# Mutating an antibody Fv against a VOC domain-containing protein

Target, a VOC domain-containing protein or one domain of it: MHQHGKINYVEFPARDLIATKSFFSEAFGWTFTDYGPDYTAFSDEGLDGGFYRADMHSEPSKGAALIVFYSESLEQTEINVRQTGGKIVQAIFDFPGGRRFHFVEPSGNEFAVWSDK

Starting antibody Fv: VH: QVQLVQSGGGVVQPRRSLRLSCAASGFTFSDNGMHWVRQAPGKGLEWVAVISFDGSKKYYADSVKGRFTVSRDNSKNTLYLQMNSLRAEDTSVYYCARAPPFPGRYYPFGPGPGTWGQGTLVTVSS VL: QPVLTQPPSASGSPGQRVTISCSGSSSSYANTPVNWYQQLPGTAPKLLIYSNNKRPSGVPDRFSGSKSGTSASLAISGLQSEDEAVYYCAAFDSSGNSPLVFGGGTKLTVL

Predicted structure:
């Protein structure tokens, strides 16, 4: 359901849509709806969004928004990310609110996962 | 409030040409992919063509490739279908349609026909 | 020859629930969206369901869509006499030259 003034949709580039879909499906259980060979959408994963075929990537150090997932089992999520084709770019570190790691998925987009456990 | 008003239909002889127009209002036309769909008398729906929001990508049904051209003028909020080398089997009501609301701009066609025009009849007969 | 198969007709009595099926012949339809359209006699088609199960504003919740694999279904609960129409499914064909294909249509008769 859309709510006025709330964040509603995100889009990311992906140079390899097949690999990106496989990664999020295997590591996070996401499901996708394909709109042709160059676009796929996800929903009900905290926010609706899409990946579009393009030879670029989301890099927070260059100003892209960082999307942060929540995990109740941070070490297990890190293992799942490694095993499904993600690369850890910042290992688990502490901050006052909890713990976090950063990864890059097969198309090069950077994400993070945090936990209060 | 979304409106698609169609014009340009009529009776035409085989091998002649006709151009259909679809005038859009009540939405930001340049953000929307647009479709043409036809229906022969007493028959089902047949998809004809789609054009991306910026006009850069177009696809056609095999039955019309090489004969029909879809185009748009975003400054006039108007969609066109140029129909050349018309045949008797092109006789149909032609509908233009825009996709339902879809926030993803990088899929330039949208999720298929949503709001439809009223239809315009093209009759190809000798 | 249509790639999406619908029964040519269906019927039900007022107040009943009716379902209309739509079967894709190719495994490529398993992950593509399906739309449903209602066409009342003499009118343009109207979108009922898009992206498998989403209702546009103004469509009553007694219309619902579902999809499992290459098969999709439109359900109409609380059937009313004004639901008498032809119903079409449509799907993307991401593996072919045509990005959108319609089924042959199902004529629903309200008894």
């Amino acid at each position: 359901m859309h709510q006025h003034g709330k964040i509603n949709y995100v889009e990311f580039p992906a140079r390899d849509l097949i690999a990106t879909k496989s990664f999020f499906s295997e590591a996070f259980g996401w499901t996708f709806t394909d709109y042709g060979p160059d676009y796929t959408a996800f929903s009900d994963e905290g926010l609706d969004g899409g990946f579009y075929r393009a030879d670029m990537h989301s890099e927070p150090s260059k100003g892209a928004a960082l999307i942060v997932f929540y995990s109740e089992s941070l070490e297990q999520t890190e293992i799942n990310v490694r095993q499904t084709g993600g690369k850890i770019v910042q290992a688990i570190f502490d901050f006052p609110g909890g713990r976090r790691f950063h990864f890059v998925e097969p198309s090069g987009n950077e994400f993070a996962v945090w936990s209060d456990k | 409030q979304v409106q698609l008003v169609q014009s340009g239909g009529g009776v035409v002889q085989p091998r002649r040409s006709l151009r259909l127009s679809c005038a859009a209002s009540g939405f930001t036309f340049s953000d929307n992919g647009m479709h043409w769909v036809r229906q022969a008398p007493g028959k089902g729906l047949e998809w004809v063509a789609v054009i991306s929001f910026d006009g850069s990508k177009k696809y056609y049904a095999d039955s019309v490739k090489g004969r029909f051209t879809v185009s748009r003028d975003n400054s006039k909020n108007t969609l066109y279908l140029q129909m050349n080398s018309l045949r008797a089997e092109d006789t149909s009501v032609y509908y233009c349609a825009r996709a339902p609301p879809f926030p993803g701009r990088y899929y330039p066609f949208g999720p298929g026909p949503g709001t439809w025009g009223q239809g315009t009849l093209v009759t190809v007969s000798s | 020859q249509p790639v999406l198969t619908q029964p040519p007709s269906a019927s039900g009595s007022p107040g009943q629930r009716v379902t209309i099926s739509c079967s894709g012949s190719s495994s490529s339809y398993a992950n593509t969206p399906v739309n449903w359209y209602q066409q009342l006699p003499g009118t343009a088609p109207k979108l009922l369901i898009y992206s498998n199960n989403k209702r546009p504003s103004g469509v009553p919740d007694r219309f619902s869509g579902s999809k499992s694999g290459t098969s999709a279904s439109l359900a109409i609960s609380g059937l009313q006499s004004e639901d008498e129409a032809v119903y079409y499914c449509a799907a993307f064909d991401s593996s072919g030259n045509s990005p959108l294909v319609f089924g042959g249509g199902t004529k629903l008769t309200v008894l």

The site comprised target strand residues E11, T33, D34, Y35, Y39 and Y52, and loop residues Y9, F32, G36 and P37. Heavy-chain CDR-H3 lay against the tyrosines and E11, while the light chain met the stretch around Y35. Residues are numbered sequentially along each chain, not by an antibody scheme.

All structures and binding effects here were computed, and none was measured. Each candidate was built on the best design so far, called the template, and compared with it.

## 1. Heavy-chain F102L/Y107I

Heavy-chain F102 and Y107 both rested on target Y35 and Y39. The F102L/Y107I variant was predicted to bind about as well as the template, which was retained.

I107 touched both tyrosines, but L102 reached only Y35. Light-chain S51 lost its hydrogen bond to target Y35, while heavy-chain K57 and Y59 gained contacts around target P37 and D38. Branched hydrocarbons can cover an aromatic face, and the gains may have offset the losses.

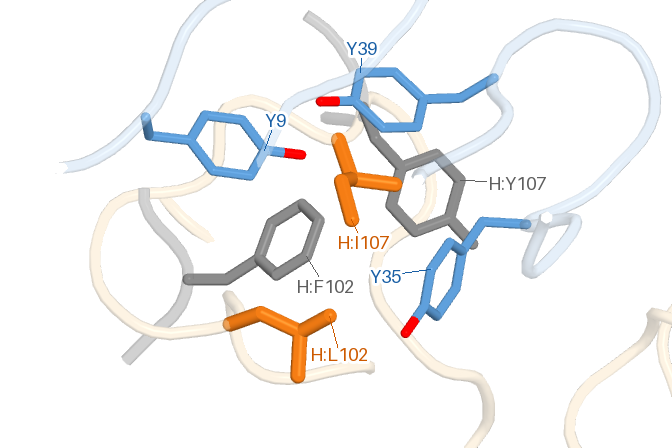
Heavy-chain F102L/Y107I near target Y9, Y35 and Y39, with old side chains in gray, new ones in orange and target residues in blue. These views use one predicted model apiece and draw its polar contacts as dashes; the description keeps to bonds found in a majority of the models.

## 2. Heavy-chain G104P with light-chain P33W

Heavy-chain G104 grazed target Y9, E11 and Y39, and light-chain P33 sat against target T33 and Y35. The G104P/P33W variant was expected to lose affinity and was set aside.

The complex could not be modelled reliably. Proline restricts a backbone that glycine leaves flexible, and tryptophan needs far more room than proline, so either mutation could have disturbed the fit.

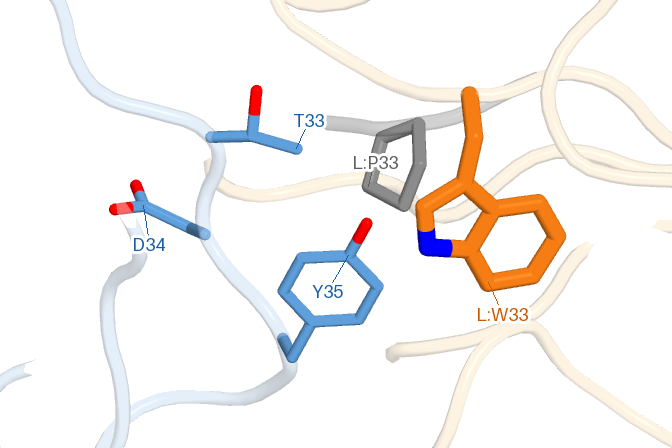
Light-chain P33W with target T33, D34 and Y35.

## 3. Heavy-chain Y106H with light-chain S98M

Heavy-chain Y106 lay against target E11, Y39 and Y52 and made a backbone hydrogen bond to E11. Light-chain S98 had no persistent contact. With Y106H/S98M, predicted binding went up, and this candidate became the template.

H106 preserved the tyrosine's contacts and added a side-chain hydrogen bond to E11, while M98 made no lasting contact. Histidine plausibly suited the spot because it can both pack against rings and donate to a carboxylate, although the paired mutations could not be credited separately.

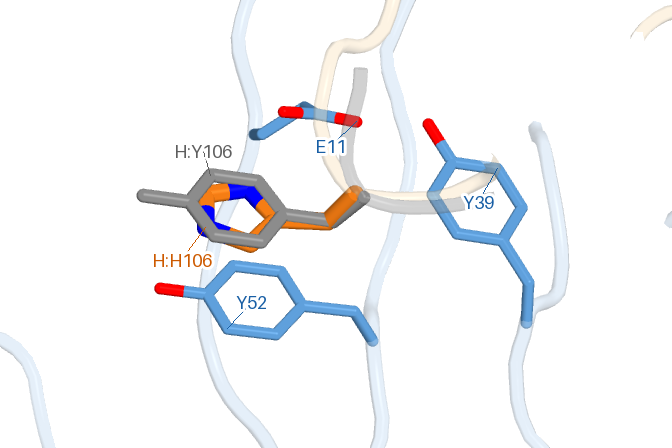
Heavy-chain Y106H with target E11, Y39 and Y52.

## 4. Heavy-chain Y59S

Heavy-chain Y59, in CDR-H2, only brushed target D38. With Y59S engineered in, the target was predicted to find the antibody an unchanged partner, so the template stood.

S59 did not settle against the target. The ring's marginal contact was apparently dispensable.

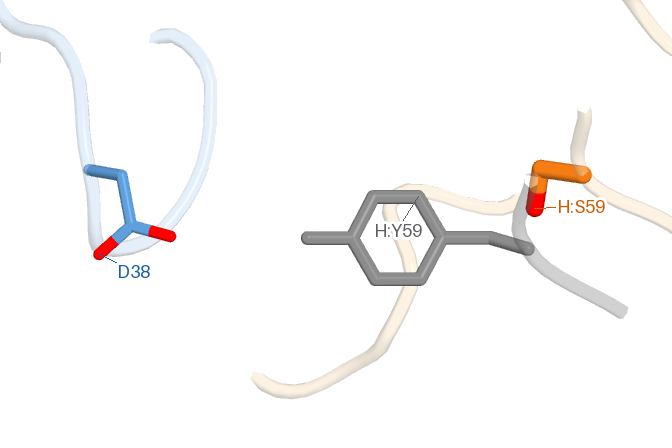
Heavy-chain Y59S beside target D38.

## 5. Heavy-chain H106Y/Y107M

Heavy-chain H106 hydrogen-bonded to target E11 and packed against E11, Y39 and Y52, while heavy-chain Y107 covered target Y35 and Y39. For H106Y/Y107M, modelled binding persisted essentially unchanged, and neither mutation was kept.

Y106 lacked the side-chain bond to E11 and the packing on Y39, whereas flexible M107 still covered both of its tyrosines. Heavy-chain K57, F102 and P111 newly met target D38, Y9 and Y35, respectively, perhaps compensating.

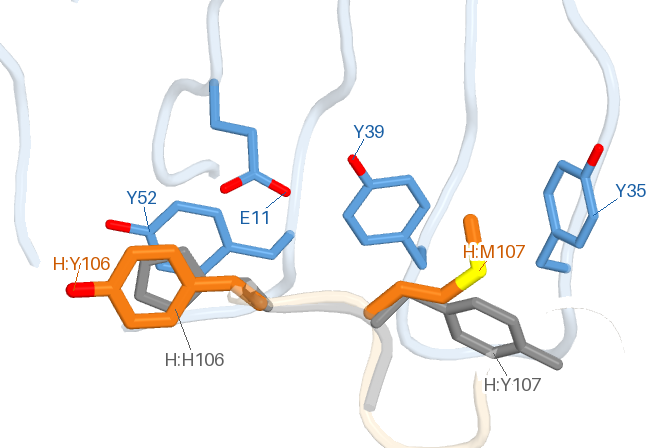
Heavy-chain H106Y/Y107M with target E11, Y35, Y39 and Y52.

## 6. Light-chain S94A

Light-chain S94, in CDR-L3, rested on target G36. The S94A variant was predicted to bind more avidly than the template and replaced it.

A94 only skimmed target D34, G36 and P37, and light-chain S51 lost its hydrogen bond to target Y35. The contacts did not explain the gain, though shedding a hydroxyl may have lowered the cost of excluding water beside this loop.

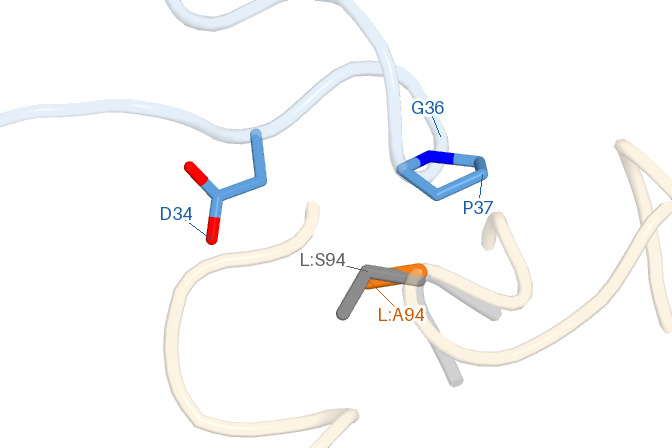
Light-chain S94A with target D34, G36 and P37.

## 7. Heavy-chain Y59V

Heavy-chain Y59 still lay just within reach of target D38. The Y59V variant was expected to lose affinity and was not kept.

V59 made no stable contact, but neither had the tolerated serine, so contact loss was an insufficient explanation. Valine's branched, nonpolar side chain may have suited the local surroundings less well than either hydroxyl-bearing residue.

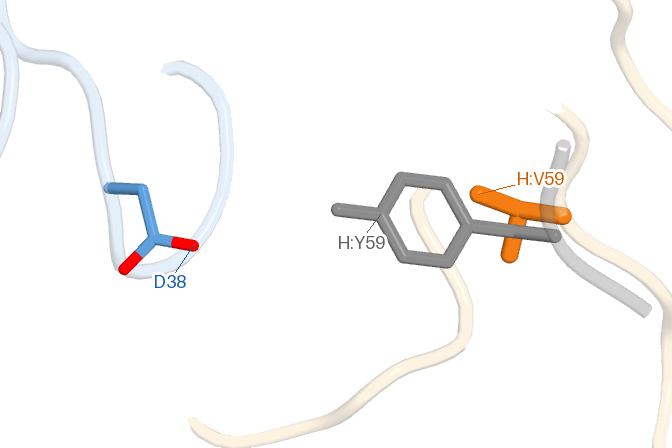
Heavy-chain Y59V beside target D38.

## 8. Heavy-chain R105G with light-chain G96Y

Heavy-chain R105 made a backbone hydrogen bond to target E11, and light-chain G96 grazed target P37. With R105G/G96Y, computed binding stayed put, as did the template.

G105 retained the backbone bond, Y96 found no regular partner, and light-chain S51 regained its hydrogen bond to target Y35. Despite the nearby acid, arginine's positive charge seemed unnecessary.

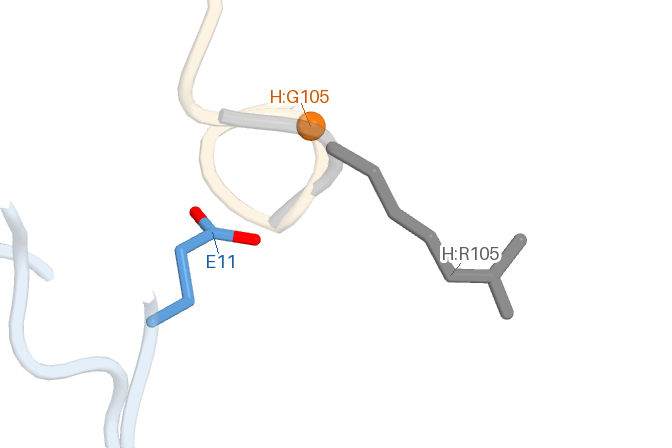
Heavy-chain R105G beside target E11.

## 9. Heavy-chain F102N/Y107L

The rings of heavy-chain F102 and Y107 lay on target Y35 and Y39. With F102N/Y107L, the target was predicted to find the antibody a looser partner, and the candidate was dropped.

L107 maintained its packing and light-chain A94 settled against target D34, but N102 merely brushed target Y9. Since the similar F102L/Y107I pair had been tolerated, the small, polar asparagine was the likelier cause, though it was not tested alone.

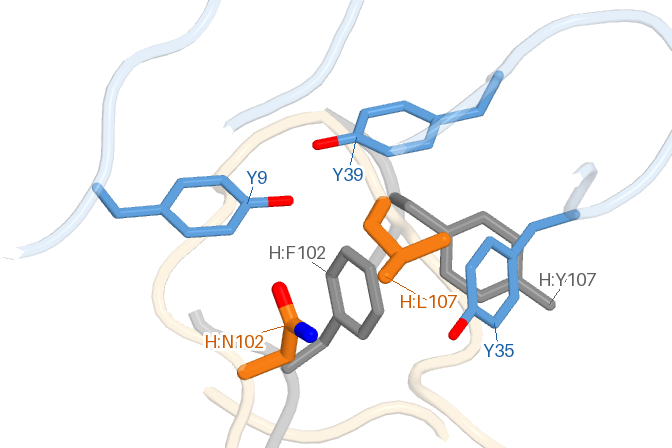
Heavy-chain F102N/Y107L with target Y9, Y35 and Y39.

## 10. Heavy-chain F102R/P103T

Heavy-chain F102 covered target Y35 and Y39, and heavy-chain P103 leaned on target Y9. For F102R/P103T, predicted binding deteriorated sharply, so the template was retained.

No dependable binding geometry emerged. Arginine brought charge to a position that had supplied nonpolar packing, and threonine removed proline's constraint on the loop. Either change, or both, could have been responsible.

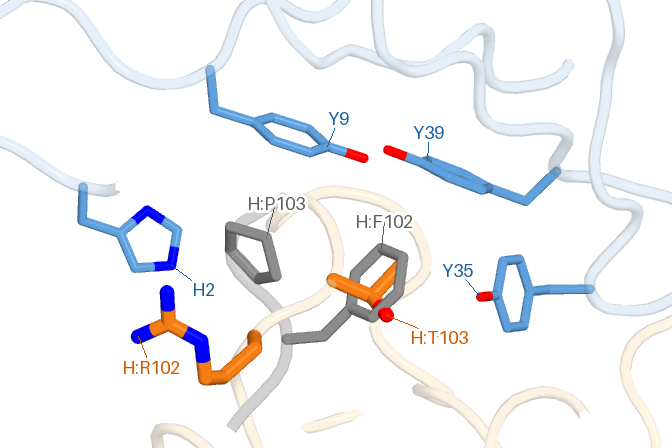
Heavy-chain F102R/P103T with target H2, Y9, Y35 and Y39.

## 11. Heavy-chain R105Y with light-chain P99S

Heavy-chain R105 held target E11 through a backbone hydrogen bond, while light-chain P99 had no lasting contact. The R105Y/P99S variant was predicted to bind more avidly than the template, and both mutations were carried forward.

Y105 kept the same bond, S99 likewise made no steady contact, and light-chain A94 now packed against target G36. With so little changed in direct contact, an effect on loop shape was possible.

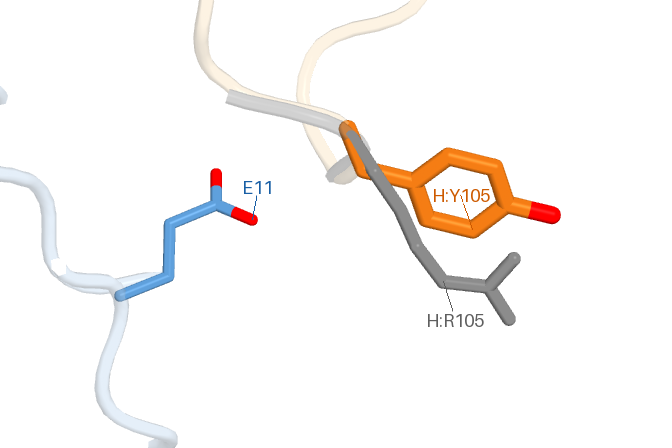
Heavy-chain R105Y beside target E11.

## 12. Heavy-chain Y107F

Heavy-chain Y107 packed against target Y35 and Y39. The Y107F variant was predicted to gain affinity and became the template.

F107 touched the same tyrosines. The only chemical difference was the loss of a hydroxyl that had made no evident hydrogen bond to the target. Phenylalanine probably preserved the ring packing without the cost of drawing that polar group out of water.

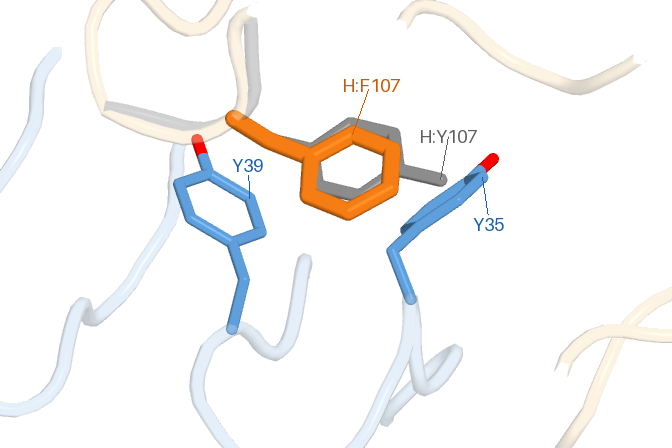
Heavy-chain Y107F with target Y35 and Y39.

## 13. Heavy-chain Y105R

Heavy-chain Y105 was linked to target E11 by a backbone hydrogen bond. When Y105R was made, predicted binding went down, so tyrosine stayed.

R105 formed the same bond, leaving the difference unexplained by contacts. This single reversion did show a preference for tyrosine over arginine, suggesting that R105Y had contributed to the gain in candidate 11.

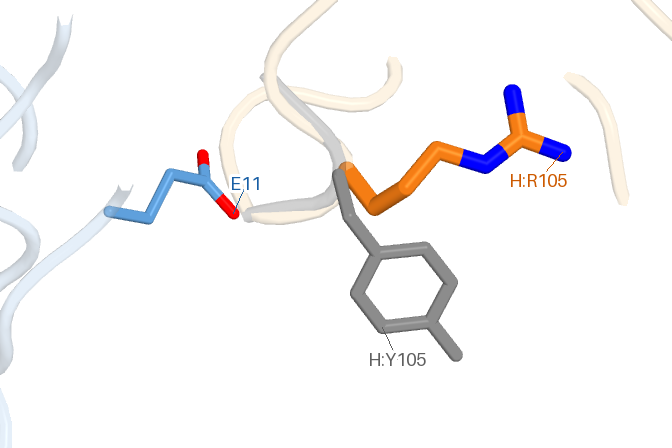
Heavy-chain Y105R beside target E11.

## 14. Heavy-chain G104Y

Heavy-chain G104 lightly touched target Y9, E11 and Y39. With G104Y engineered in, the antibody was modelled as a looser partner for the target, and glycine was retained.

Y104 packed against target Y9, Y35, Y39 and A41, but heavy-chain F102 lost target Y39 and heavy-chain P103 lost target Y9. The new ring apparently gained its contacts by displacing its neighbours. Glycine's small size or backbone freedom may have let the whole loop seat properly.

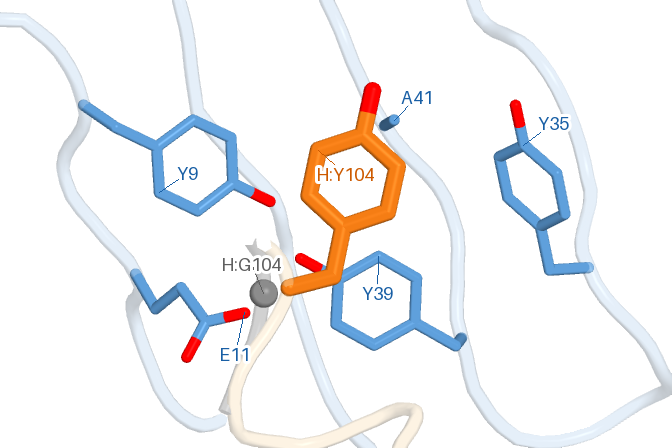
Heavy-chain G104Y with target Y9, E11, Y35, Y39 and A41.

## 15. Light-chain F92Y

Light-chain F92, in CDR-L3, lay against target Y35. For F92Y, binding was expected to remain about the same, and the template was unchanged.

Y92 no longer packed on Y35 and only grazed target G36. The added hydroxyl brought no new hydrogen bond to the target, and the original packing was perhaps a modest contributor.

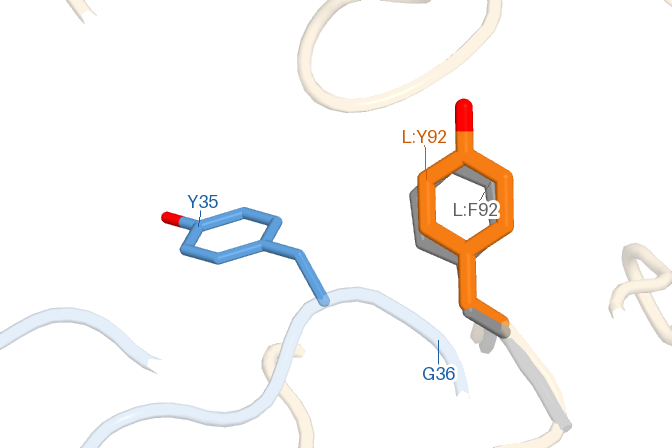
Light-chain F92Y with target Y35 and G36.

## 16. Heavy-chain H106Y with light-chain M98S

Heavy-chain H106 bonded to target E11 through both backbone and side chain, and packed against E11, Y39 and Y52. Light-chain M98 by now rested on target P37. The H106Y/M98S variant was predicted to bind less avidly than the template and was set aside.

Y106 kept the packing but lost its hydrogen bonding to E11. S98 did not hold P37, and light-chain A94 slipped off target G36. This reversal of candidate 3 supported the histidine and methionine as a pair without separating their effects.

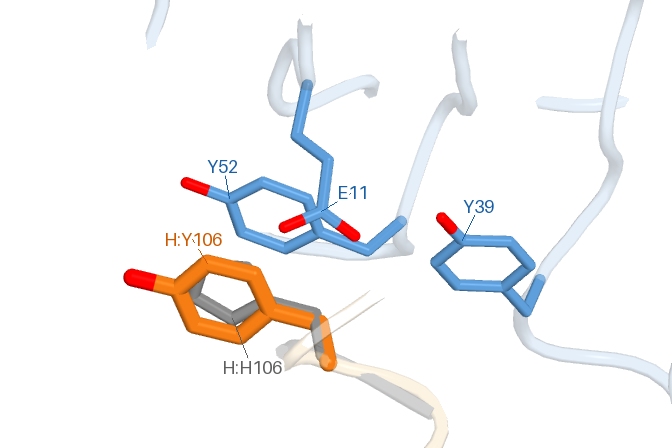
Heavy-chain H106Y with target E11, Y39 and Y52.

## The final design

Candidate 12 was the best overall, carrying heavy-chain R105Y/Y106H/Y107F and light-chain S94A/S98M/P99S. It was predicted to bind far better than the starting antibody, with moderate confidence in the modelled interface.

Final sequence: VH: QVQLVQSGGGVVQPRRSLRLSCAASGFTFSDNGMHWVRQAPGKGLEWVAVISFDGSKKYYADSVKGRFTVSRDNSKNTLYLQMNSLRAEDTSVYYCARAPPFPGYHFPFGPGPGTWGQGTLVTVSS VL: QPVLTQPPSASGSPGQRVTISCSGSSSSYANTPVNWYQQLPGTAPKLLIYSNNKRPSGVPDRFSGSKSGTSASLAISGLQSEDEAVYYCAAFDASGNMSLVFGGGTKLTVL

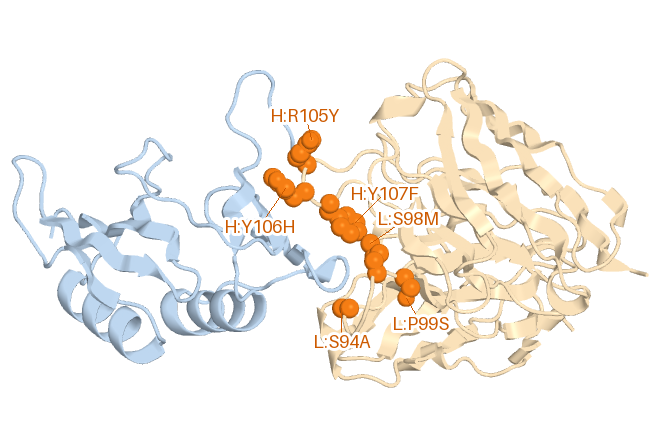
The final complex, with the target in pale blue, the antibody in pale orange and side chains that differ from the start as orange spheres.

## What the target wants from a binder

The predictions favored nonpolar packing against target Y35 and Y39, supplied by heavy-chain F102 and F107. Aliphatic replacements were tolerated in some pairs, but phenylalanine outperformed tyrosine at 107. Target E11 was best served by backbone hydrogen bonds from heavy-chain 105 and 106, together with a histidine at 106 that also bonded through its side chain and packed on target Y39 and Y52. Tyrosine was preferred to arginine at heavy-chain 105, while heavy-chain P103 and G104 provided a compact fit beside target Y9.

In the favored light chain, N31 made a backbone-to-backbone hydrogen bond with target D34, P33 covered target T33 and Y35, and F92, which tolerated tyrosine, also met Y35. Small, nonpolar A94 lay on target G36, and M98 reached target P37, although methionine's own contribution was never isolated.

The predictions argued against tyrosine at heavy-chain 104 and valine at heavy-chain 59. On evidence from paired mutations only, they also discouraged polar or charged residues at heavy-chain 102, replacement of heavy-chain P103, proline at heavy-chain 104 and tryptophan at light-chain 33.